Interviewer: The target is Enhancer of rudimentary homolog from Spirotrichea, with sequence: MSATASTHTVVLLQFTEDENSRTYLDFDSINDALDGICQIYEQKLKVVNQDAQAITYDLCDLINYLDSIRDLSCLTYNDIQKTYIPHGRDWVKSKIYMSLKKQAK

The starting antibody Fv is: VH: QVQLVQSGSELKKPGASVKVSCKASEYDFLLHFINWVKQAPGQGFEWMGWILPADGKTTYAQGFTGRFVFSLDTSVSTAYLQISSLKAEDTATYYCANTQEGALFYWGQGTTVTVSS VL: DVVMTQTPPSLPVNPGEPASISCRSSQSINESDLYNILHWYLQKPGQSPQLLIYKISNRASGVPDRFSGSGSGTDFTLKISWVEAEDVGVYFCSQRYGHSHTFGGGTKLEIK

A model of the two together, with the target as the first chain:
């Protein structure tokens, strides 16, 4: 028996209505994928706040950004079924919420 | 329901200090900015800046980078605004507000600081 | 440095009449920018401010549907389809741009 196993996770994105804004990212675990999504937002913040000495954001800032993405979904690999399980935007938001709340303690 | 309850109004002399408290309840205190806003008598609002309780990081608006300090006591879900070396121009009502939906969503009742000789 | 210009500064209205308040930003609000969004607040006499409209057009909880917000780019409007006595107060817009907020100068709504 192991703790939470690594789960290959694919993040599917379309940032705008433009189909050319489609891309994907993959990660070795769900937590790495959640961190990766947060990093996408952090890079956007750096562009907007070029003179800021530190980048910070609260939960609602991140949630508003995630809601602004035209399409956002994840595929998590299931070792038993040998297939990827799809998850929508609400699942991603919930997982990020729980992760941020856990880190803040 | 979300509540932000501020400490009582203060009468101060120039050169003194004041510390305004803002106790939050009924939401995830650590995960939302606490903003401070100044309203001078008969005037509009100036955003003073914010602090994120989760990491203690602050942003101070231009004009509020000197004598103004934001701080926290997360064990009691409380934010503080400290103003040192008080001047007559600091006479104002100070509000705390949390951020939700990118807006100043819930506001405290305000704390009036009066600086007079 | 965002500047918010609100008009009119004073708005006397008879009960039952419509009212319209304008807010112009010196910085265009792009829908693709993160938190470059406009909000509306009301401060009733002797009270703390309250959120009225967030993200241009969303009513906060408990706000009657006779209040509506609209606009894009640099020009934004708050409308009250039917003014009631309880609507008296100072209305102000606010724009968040990155890590900062800027308020309009306010519009005092009064009953004639």
């Amino acid at each position: 028996m192991s703790a939470t196993a690594s789960t290959h996770t694919v993040v599917l994105l379309q940032f705008t209505e433009d189909e050319n804004s489609r891309t994907y990212l993959d990660f070795d675990s769900i937590n790495d994928a959640l961190d990766g999504i947060c990093q996408i937002y952090e890079q956007k913040l750096k562009v907007v706040n070029q003179d800021a000495q530190a980048i910070t954001y609260d939960l609602c800032d991140l949630i508003n950004y995630l809601d602004s993405i035209r399409d956002l979904s994840c595929l998590t690999y299931n070792d038993i079924q040998k297939t990827y399980i799809p998850h929508g935007r609400d699942w991603v938001k919930s997982k990020i919420y729980m992760s941020l709340k856990k880190q803040a303690k | 329901q979300v509540q932000l309850v501020q400490s009582g109004s203060e009468l101060k002399k120039p050169g003194a200090s004041v510390k305004v408290s803002c106790k939050a309840s009924e939401y995830d205190f650590l995960l939302h900015f606490i903003n401070w806003v100044k309203q001078a008598p008969g005037q509009g609002f100036e955003w003073m800046g914010w602090i994120l309780p989760a990491d203690g990081k602050t942003t101070y608006a231009q004009g509020f980078t000197g004598r103004f300090v934001f701080s926290l006591d997360t064990s009691v879900s409380t934010a503080y605004l400290q103003i040192s070396s008080l001047k007559a121009e600091d006479t104002a009502t100070y509000y705390c507000a949390n951020t939700q939906e990118g807006a100043l969503f819930y506001w405290g009742q305000g704390t009036t600081v009066t600086v007079s000789s | 440095d965002v500047v918010m210009t609100q008009t009119p500064p004073s708005l006397p209205v008879n009960p039952g009449e419509p009212a319209s308040i304008s807010c112009r930003s010196s910085q265009s609000i792009n829908e693709s920018d993160l938190y470059n969004i406009l909000h509306w607040y009301l401060q009733k006499p002797g009270q703390s401010p309250q959120l009225l409209i967030y993200k241009i057009s969303n009513r906060a909880s408990g706000v009657p549907d006779r209040f509506s917000g609209s606009g894009s780019g640099t020009d934004f409007t708050l409308k009250i389809s039917w003014v009631e006595a309880e609507d008296v107060g100072v209305y102000f817009c606010s724009q968040r741009y990155g890590h900062s907020h800027t308020f309009g100068g306010g519009t005092k709504l009064e009953i004639k």

Designer: All structures and binding outcomes here are computed estimates, and none has been measured.

Interviewer: Numbering each chain sequentially, would heavy-chain (HC) F33H and T99R with light-chain (LC) Y35V be a step backward?

Designer: Yes, predicted binding worsens sharply. HC F33 lies against target T56, Y57 and D58, HC T99 grazes D58 and C60, and LC Y35 rests on Y41. The mutant has no reliable pose, so the cause is unclear.

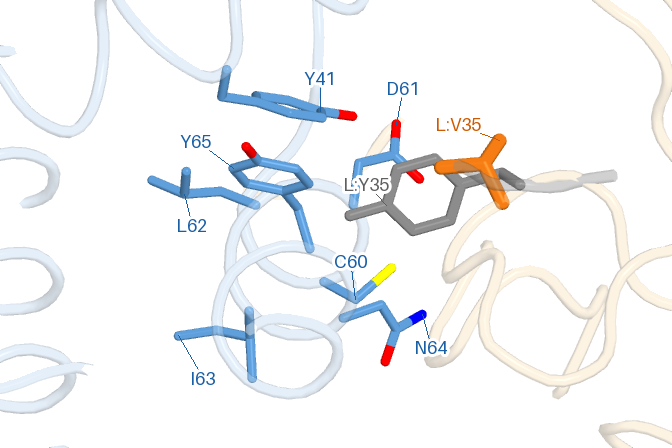
LC Y35V on the earlier pose near target Y41, N64 and Y65, with the old side chain gray, the new orange and the target blue. The close-ups each come from a single predicted structure, whose polar contacts are dashed; the text counts only contacts that most of the models share.

Interviewer: Would you expect HC L30Y and L31V to help engagement?

Designer: No, they should hinder it. HC L30 touches target A104, while HC L31 hydrogen-bonds backbone to backbone with target L59 and nestles among L59, Y97, L100 and K101. Shorter valine may fit this largely hydrophobic patch poorly, though the new pose is uncertain and either mutation could be responsible.

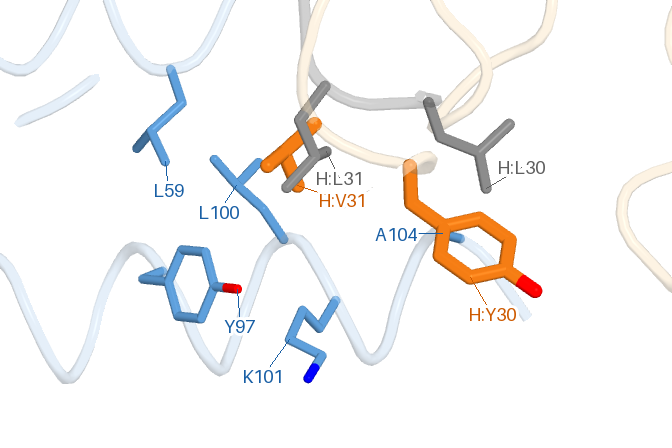
HC L30Y and L31V near target L59, Y97 and A104.

Interviewer: How does predicted affinity change with HC L52H?

Designer: It falls steeply. This CDR-H2 leucine packs against target D58. No dependable pose emerges with histidine, whose flat, polar ring may be a poor substitute in shape.

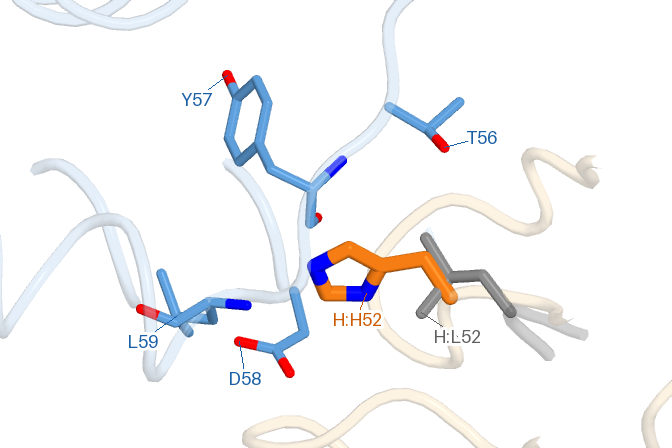
HC L52H near target Y57 and D58.

Interviewer: Predict the consequence of HC F33W and T99D with LC H99Y.

Designer: Probably little change in engagement, but a different pose. HC W33 leaves target T56 through D58 for C60, I63 and N64. LC Y99 trades hydrogen bonds with target N49 and T56 for one with D61. HC D99 sits near the like-charged target D67, perhaps offsetting any gain. The starting design stays.

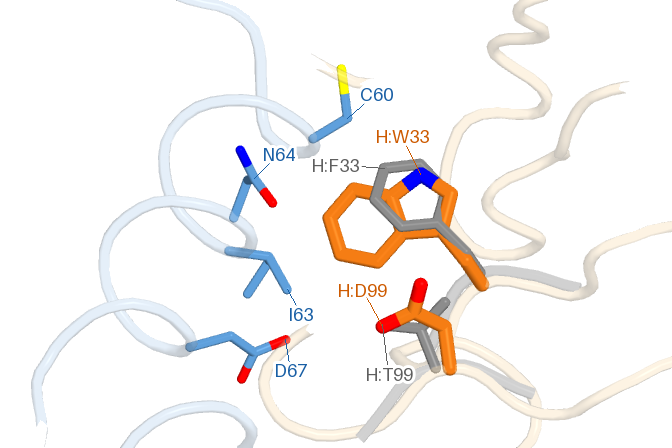
HC F33W and T99D near target C60, N64 and D67, with the old binder laid onto the new pose.

Interviewer: Does HC E101V with LC Y35A bind more tightly or more loosely?

Designer: More loosely, by prediction. HC E101 only brushes target C60 and N64, whereas LC Y35 packs against Y41. Losing that ring may matter, but the mutations are untested separately and the pose is unresolved.

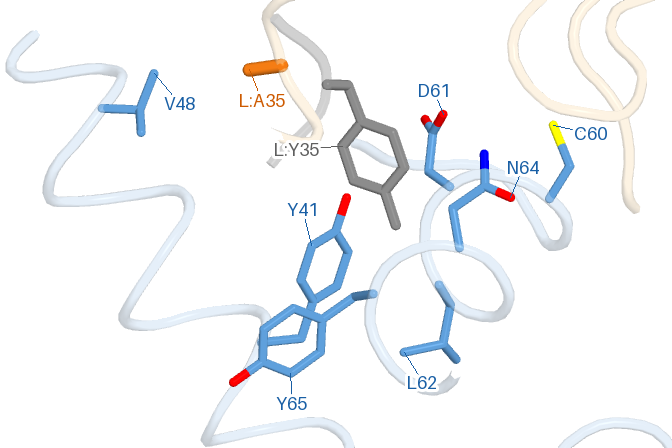
LC Y35A near target Y41 and Y65.

Interviewer: Hypothetically, would HC A54V make binding worse or better?

Designer: Neither, in the model. Valine turns a glancing touch on target A104 into packing, but LC K55 loses its hydrogen bond to target N64. These may cancel, and the mutation is not kept.

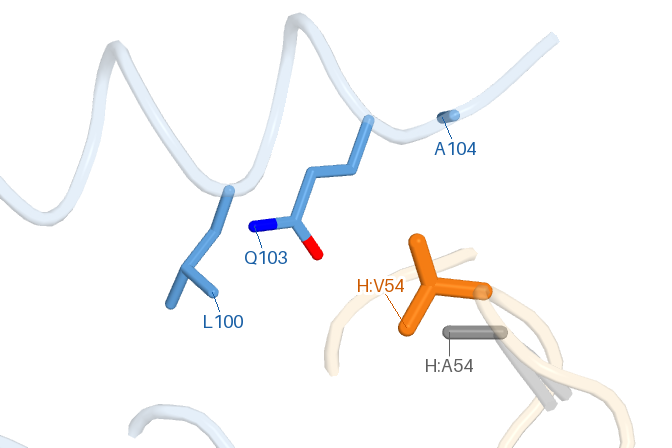
HC A54V near target L100 and A104.

Interviewer: Would HC D28F, F33N and E101F be a setback?

Designer: Yes, a large predicted one, with no credible pose. HC D28 hydrogen-bonds to target Y97 and forms a salt bridge with K101, and phenylalanine can do neither. However, the contacts of HC F33 and E101 around target D58 and C60 are also at stake.

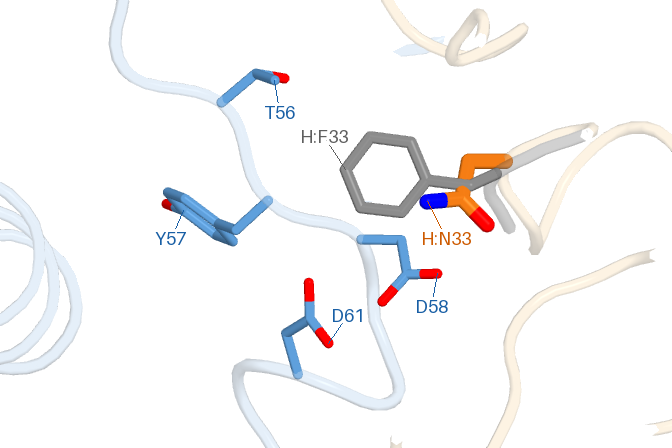
HC F33N on the earlier pose near target T56, Y57 and D58.

Interviewer: Should HC A54M and E101F help engagement?

Designer: Yes, they should, and this becomes the running best. Both barely reach the target, HC M54 at L100 and HC F101 at C60. HC K57 gains packing on target A54 and a hydrogen bond to the I55 backbone, while some packing elsewhere is lost. The contacts don't clearly explain the gain.

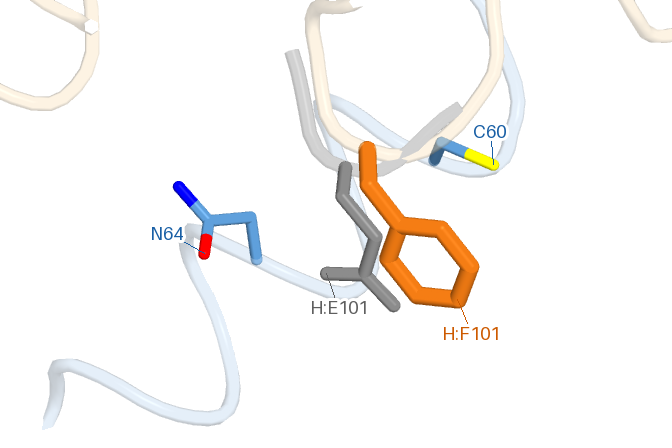
HC E101F near target C60 and N64.

Interviewer: What happens to predicted affinity with HC L31R, F33L and Q100Y?

Designer: It drops heavily, leaving no trustworthy pose. The original residues contact the target's L59 patch, T56 through D58, and C60, respectively. Arginine would bring charge into hydrophobic surroundings, one possible cause among three.

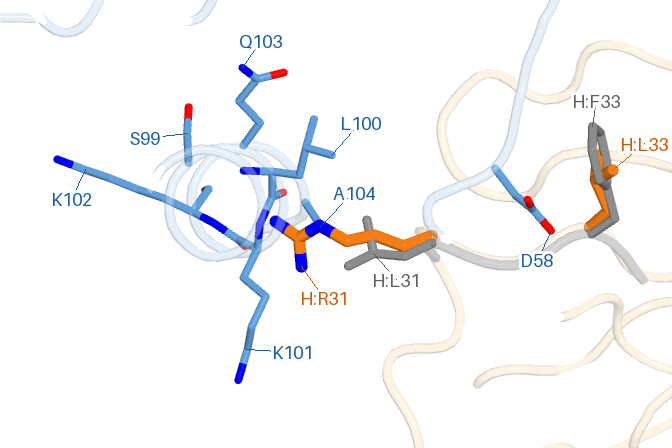
HC L31R and F33L on the earlier pose near target D58, L100 and K101.

Interviewer: What do you predict for HC L31H alone?

Designer: Probably much weaker engagement. The mutant cannot be placed reliably, but this isolates HC position 31, suggesting that target L59, Y97 and L100 prefer leucine to a polar ring.

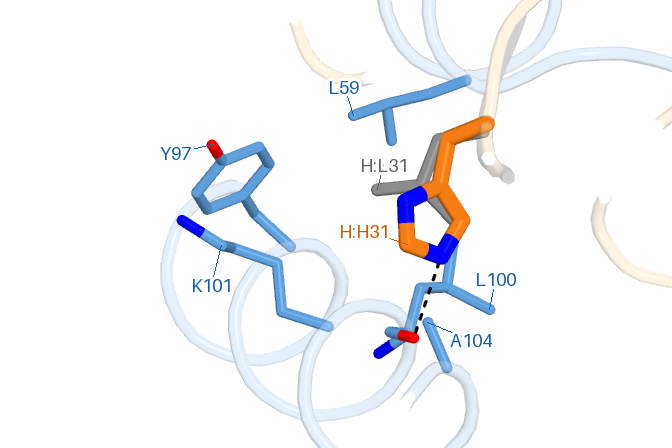
HC L31H near target L59, Y97 and L100.

Interviewer: Is HC K57A and T58V with LC L34F tighter or looser than the running best?

Designer: Far looser, as modelled. Alanine cannot keep HC K57's reach toward target A54 through T56. HC T58 only skims target A54, and LC L34 packs against Y65 and S68. Without a settled pose, I can't apportion the loss.

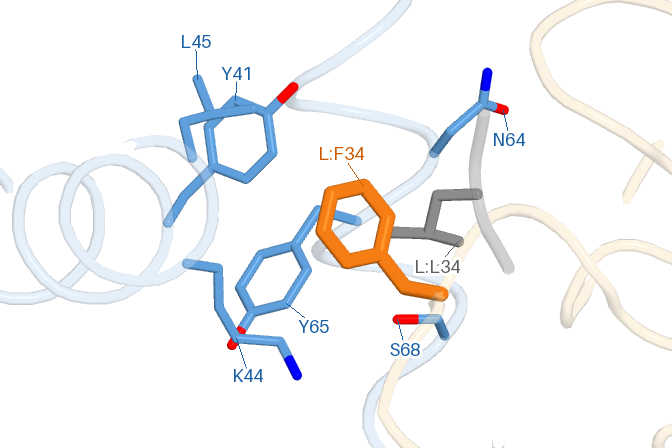
LC L34F near target Y65 and S68.

Interviewer: Would HC D28F with LC L34K be worse or better?

Designer: Much worse, by prediction, and the pose is doubtful. Phenylalanine forfeits the hydrogen bond to target Y97, and lysine puts charge where leucine meets target Y65. Either could hurt.

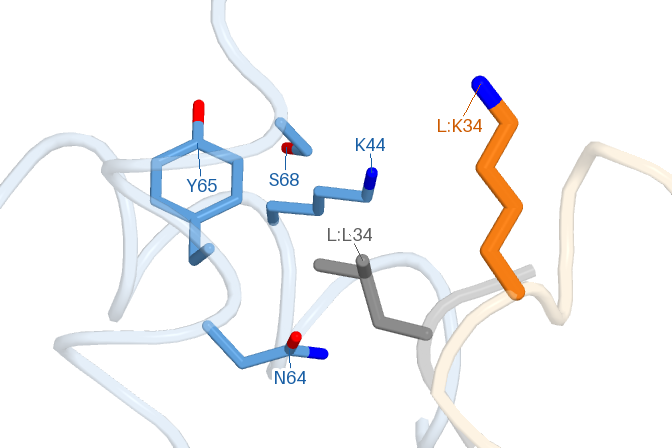
LC L34K on the earlier pose near target Y65 and S68.

Interviewer: Would HC L31I with LC Y35F and R96K be a step backward?

Designer: Yes, predicted binding deteriorates badly, with no firm pose. Isoleucine moves the branch facing target L59, phenylalanine drops a hydroxyl now bonded to target Y41, and lysine alters the salt bridge partner of target D61. Even conservative mutations can be costly in combination.

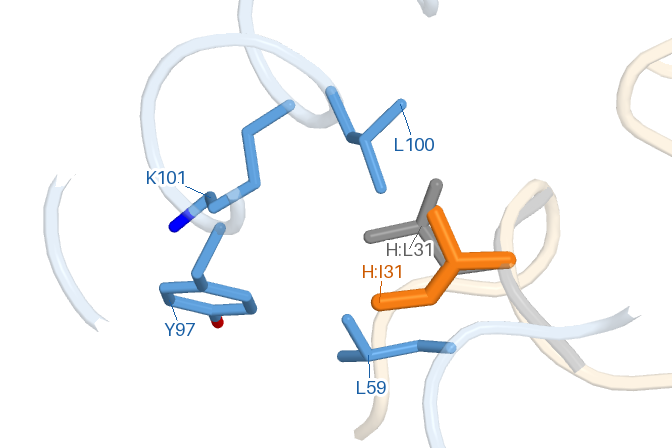
HC L31I on the earlier pose near target L59, Y97 and L100.

Interviewer: Would you expect HC F33A to help?

Designer: Yes, it should, and it joins the running best. Alanine gives up target T56 and Y57 but keeps the packing and backbone hydrogen bond with D58. The pose shifts: HC L31's backbone bond moves from target L59 to C60, HC H32 meets C60, and HC L30 swaps A104 for K101. A very small side chain may let CDR-H1 settle better.

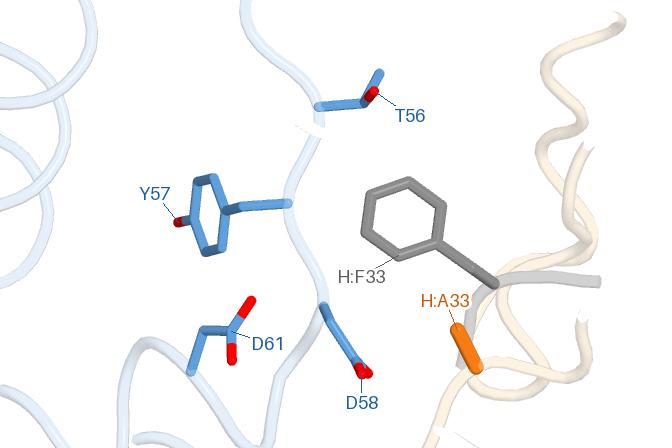
HC F33A near target T56, Y57 and D58.

Interviewer: Describe the change in predicted affinity from HC L30F with LC Y35F and G98I.

Designer: It rises greatly, giving a new running best. HC F30 spreads from target K101 alone across L59, Y97, L100, K101 and A104. LC F35 loses what had become a hydrogen bond to target N49, but packs along helical Y41, K44, L45 and V48. LC I98 covers target V48 and N49, where glycine hardly made contact. Broader hydrophobic burial is the likely reason, with the credit shared or unassignable.

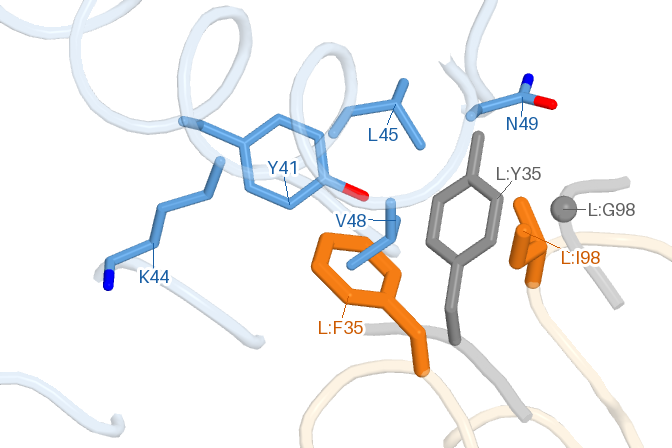
LC Y35F and G98I near target Y41, L45, V48 and N49.

Interviewer: Predict the consequence of HC L31N and T99V.

Designer: Probably far weaker engagement. HC N31 loses target Y97, and its backbone bond returns to L59. HC V99 loosens the contact with target C60, and HC F30 comes off L59, Y97 and K101. That lost packing seems to outweigh a regained bond between LC K55 and target N64.

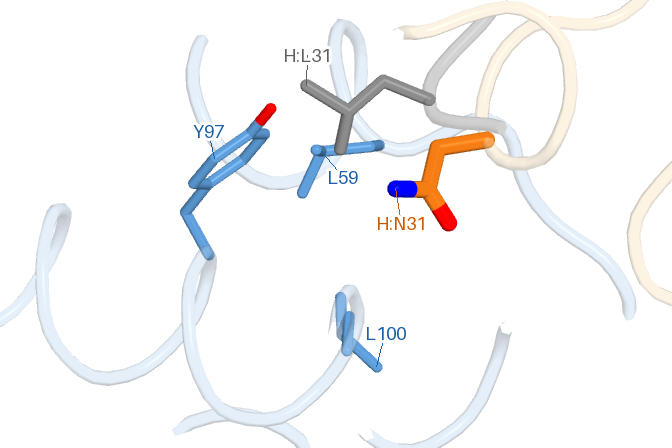
HC L31N near target L59 and Y97, with the old binder laid onto the new pose.

Interviewer: Does HC L31Y bind more tightly or more loosely?

Designer: More loosely, the prediction says. Tyrosine keeps leucine's contacts with target L59 and Y97 and the backbone bond to C60, and adds packing on C60 and I63. Those contacts don't explain the decline.

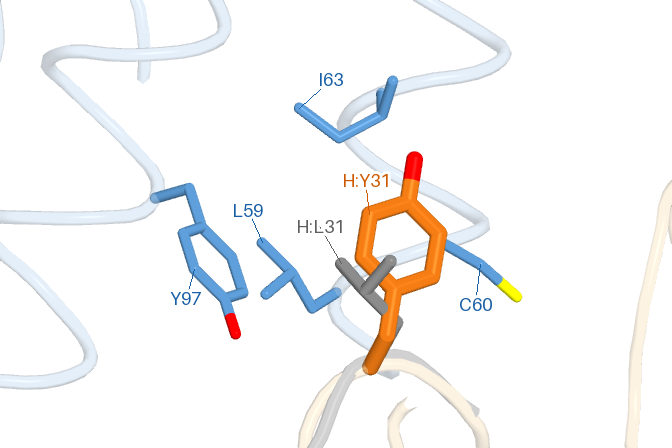
HC L31Y near target L59, C60, I63 and Y97.

Interviewer: Which design is best overall?

Designer: The one carrying HC L30F, F33A, A54M and E101F with LC Y35F and G98I. It has a confidently modelled interface and is predicted to bind far better than the start: VH: QVQLVQSGSELKKPGASVKVSCKASEYDFFLHAINWVKQAPGQGFEWMGWILPMDGKTTYAQGFTGRFVFSLDTSVSTAYLQISSLKAEDTATYYCANTQFGALFYWGQGTTVTVSS VL: DVVMTQTPPSLPVNPGEPASISCRSSQSINESDLFNILHWYLQKPGQSPQLLIYKISNRASGVPDRFSGSGSGTDFTLKISWVEAEDVGVYFCSQRYIHSHTFGGGTKLEIK

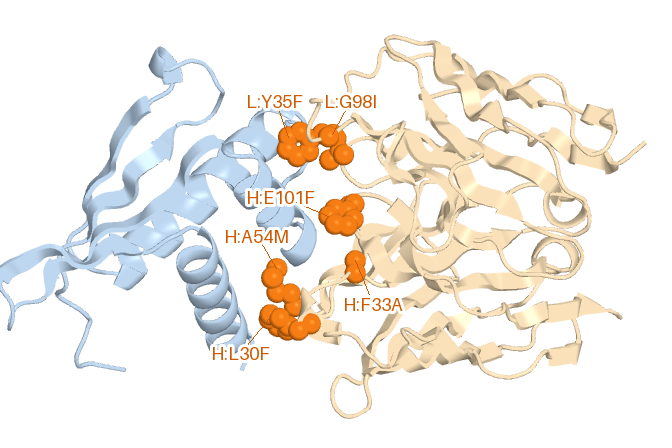
The final complex, target pale blue and binder pale orange, with mutated side chains as orange spheres.

Interviewer: What does this target want from a binder?

Designer: The predictions favor hydrophobic cover on two patches. HC F30, L31 and M54 cover the one around target L59, Y97 and L100, while LC L34, F35 and I98 cover Y41, L45, V48 and Y65. Between them, they favor a tiny residue at HC 33 and leucine at HC 52, both against target D58.

The favored design also keeps its polar anchors: HC D28 to target Y97, LC R96 to target D61, and CDR-H1 backbone bonds to target D58 and C60. The predictions argue against histidine at HC 52 and, more tentatively, against removing HC D28's carboxylate or the ring at LC 35. Above all, they favor keeping HC L31, since every mutant replacing it fares worse, even one that adds contacts.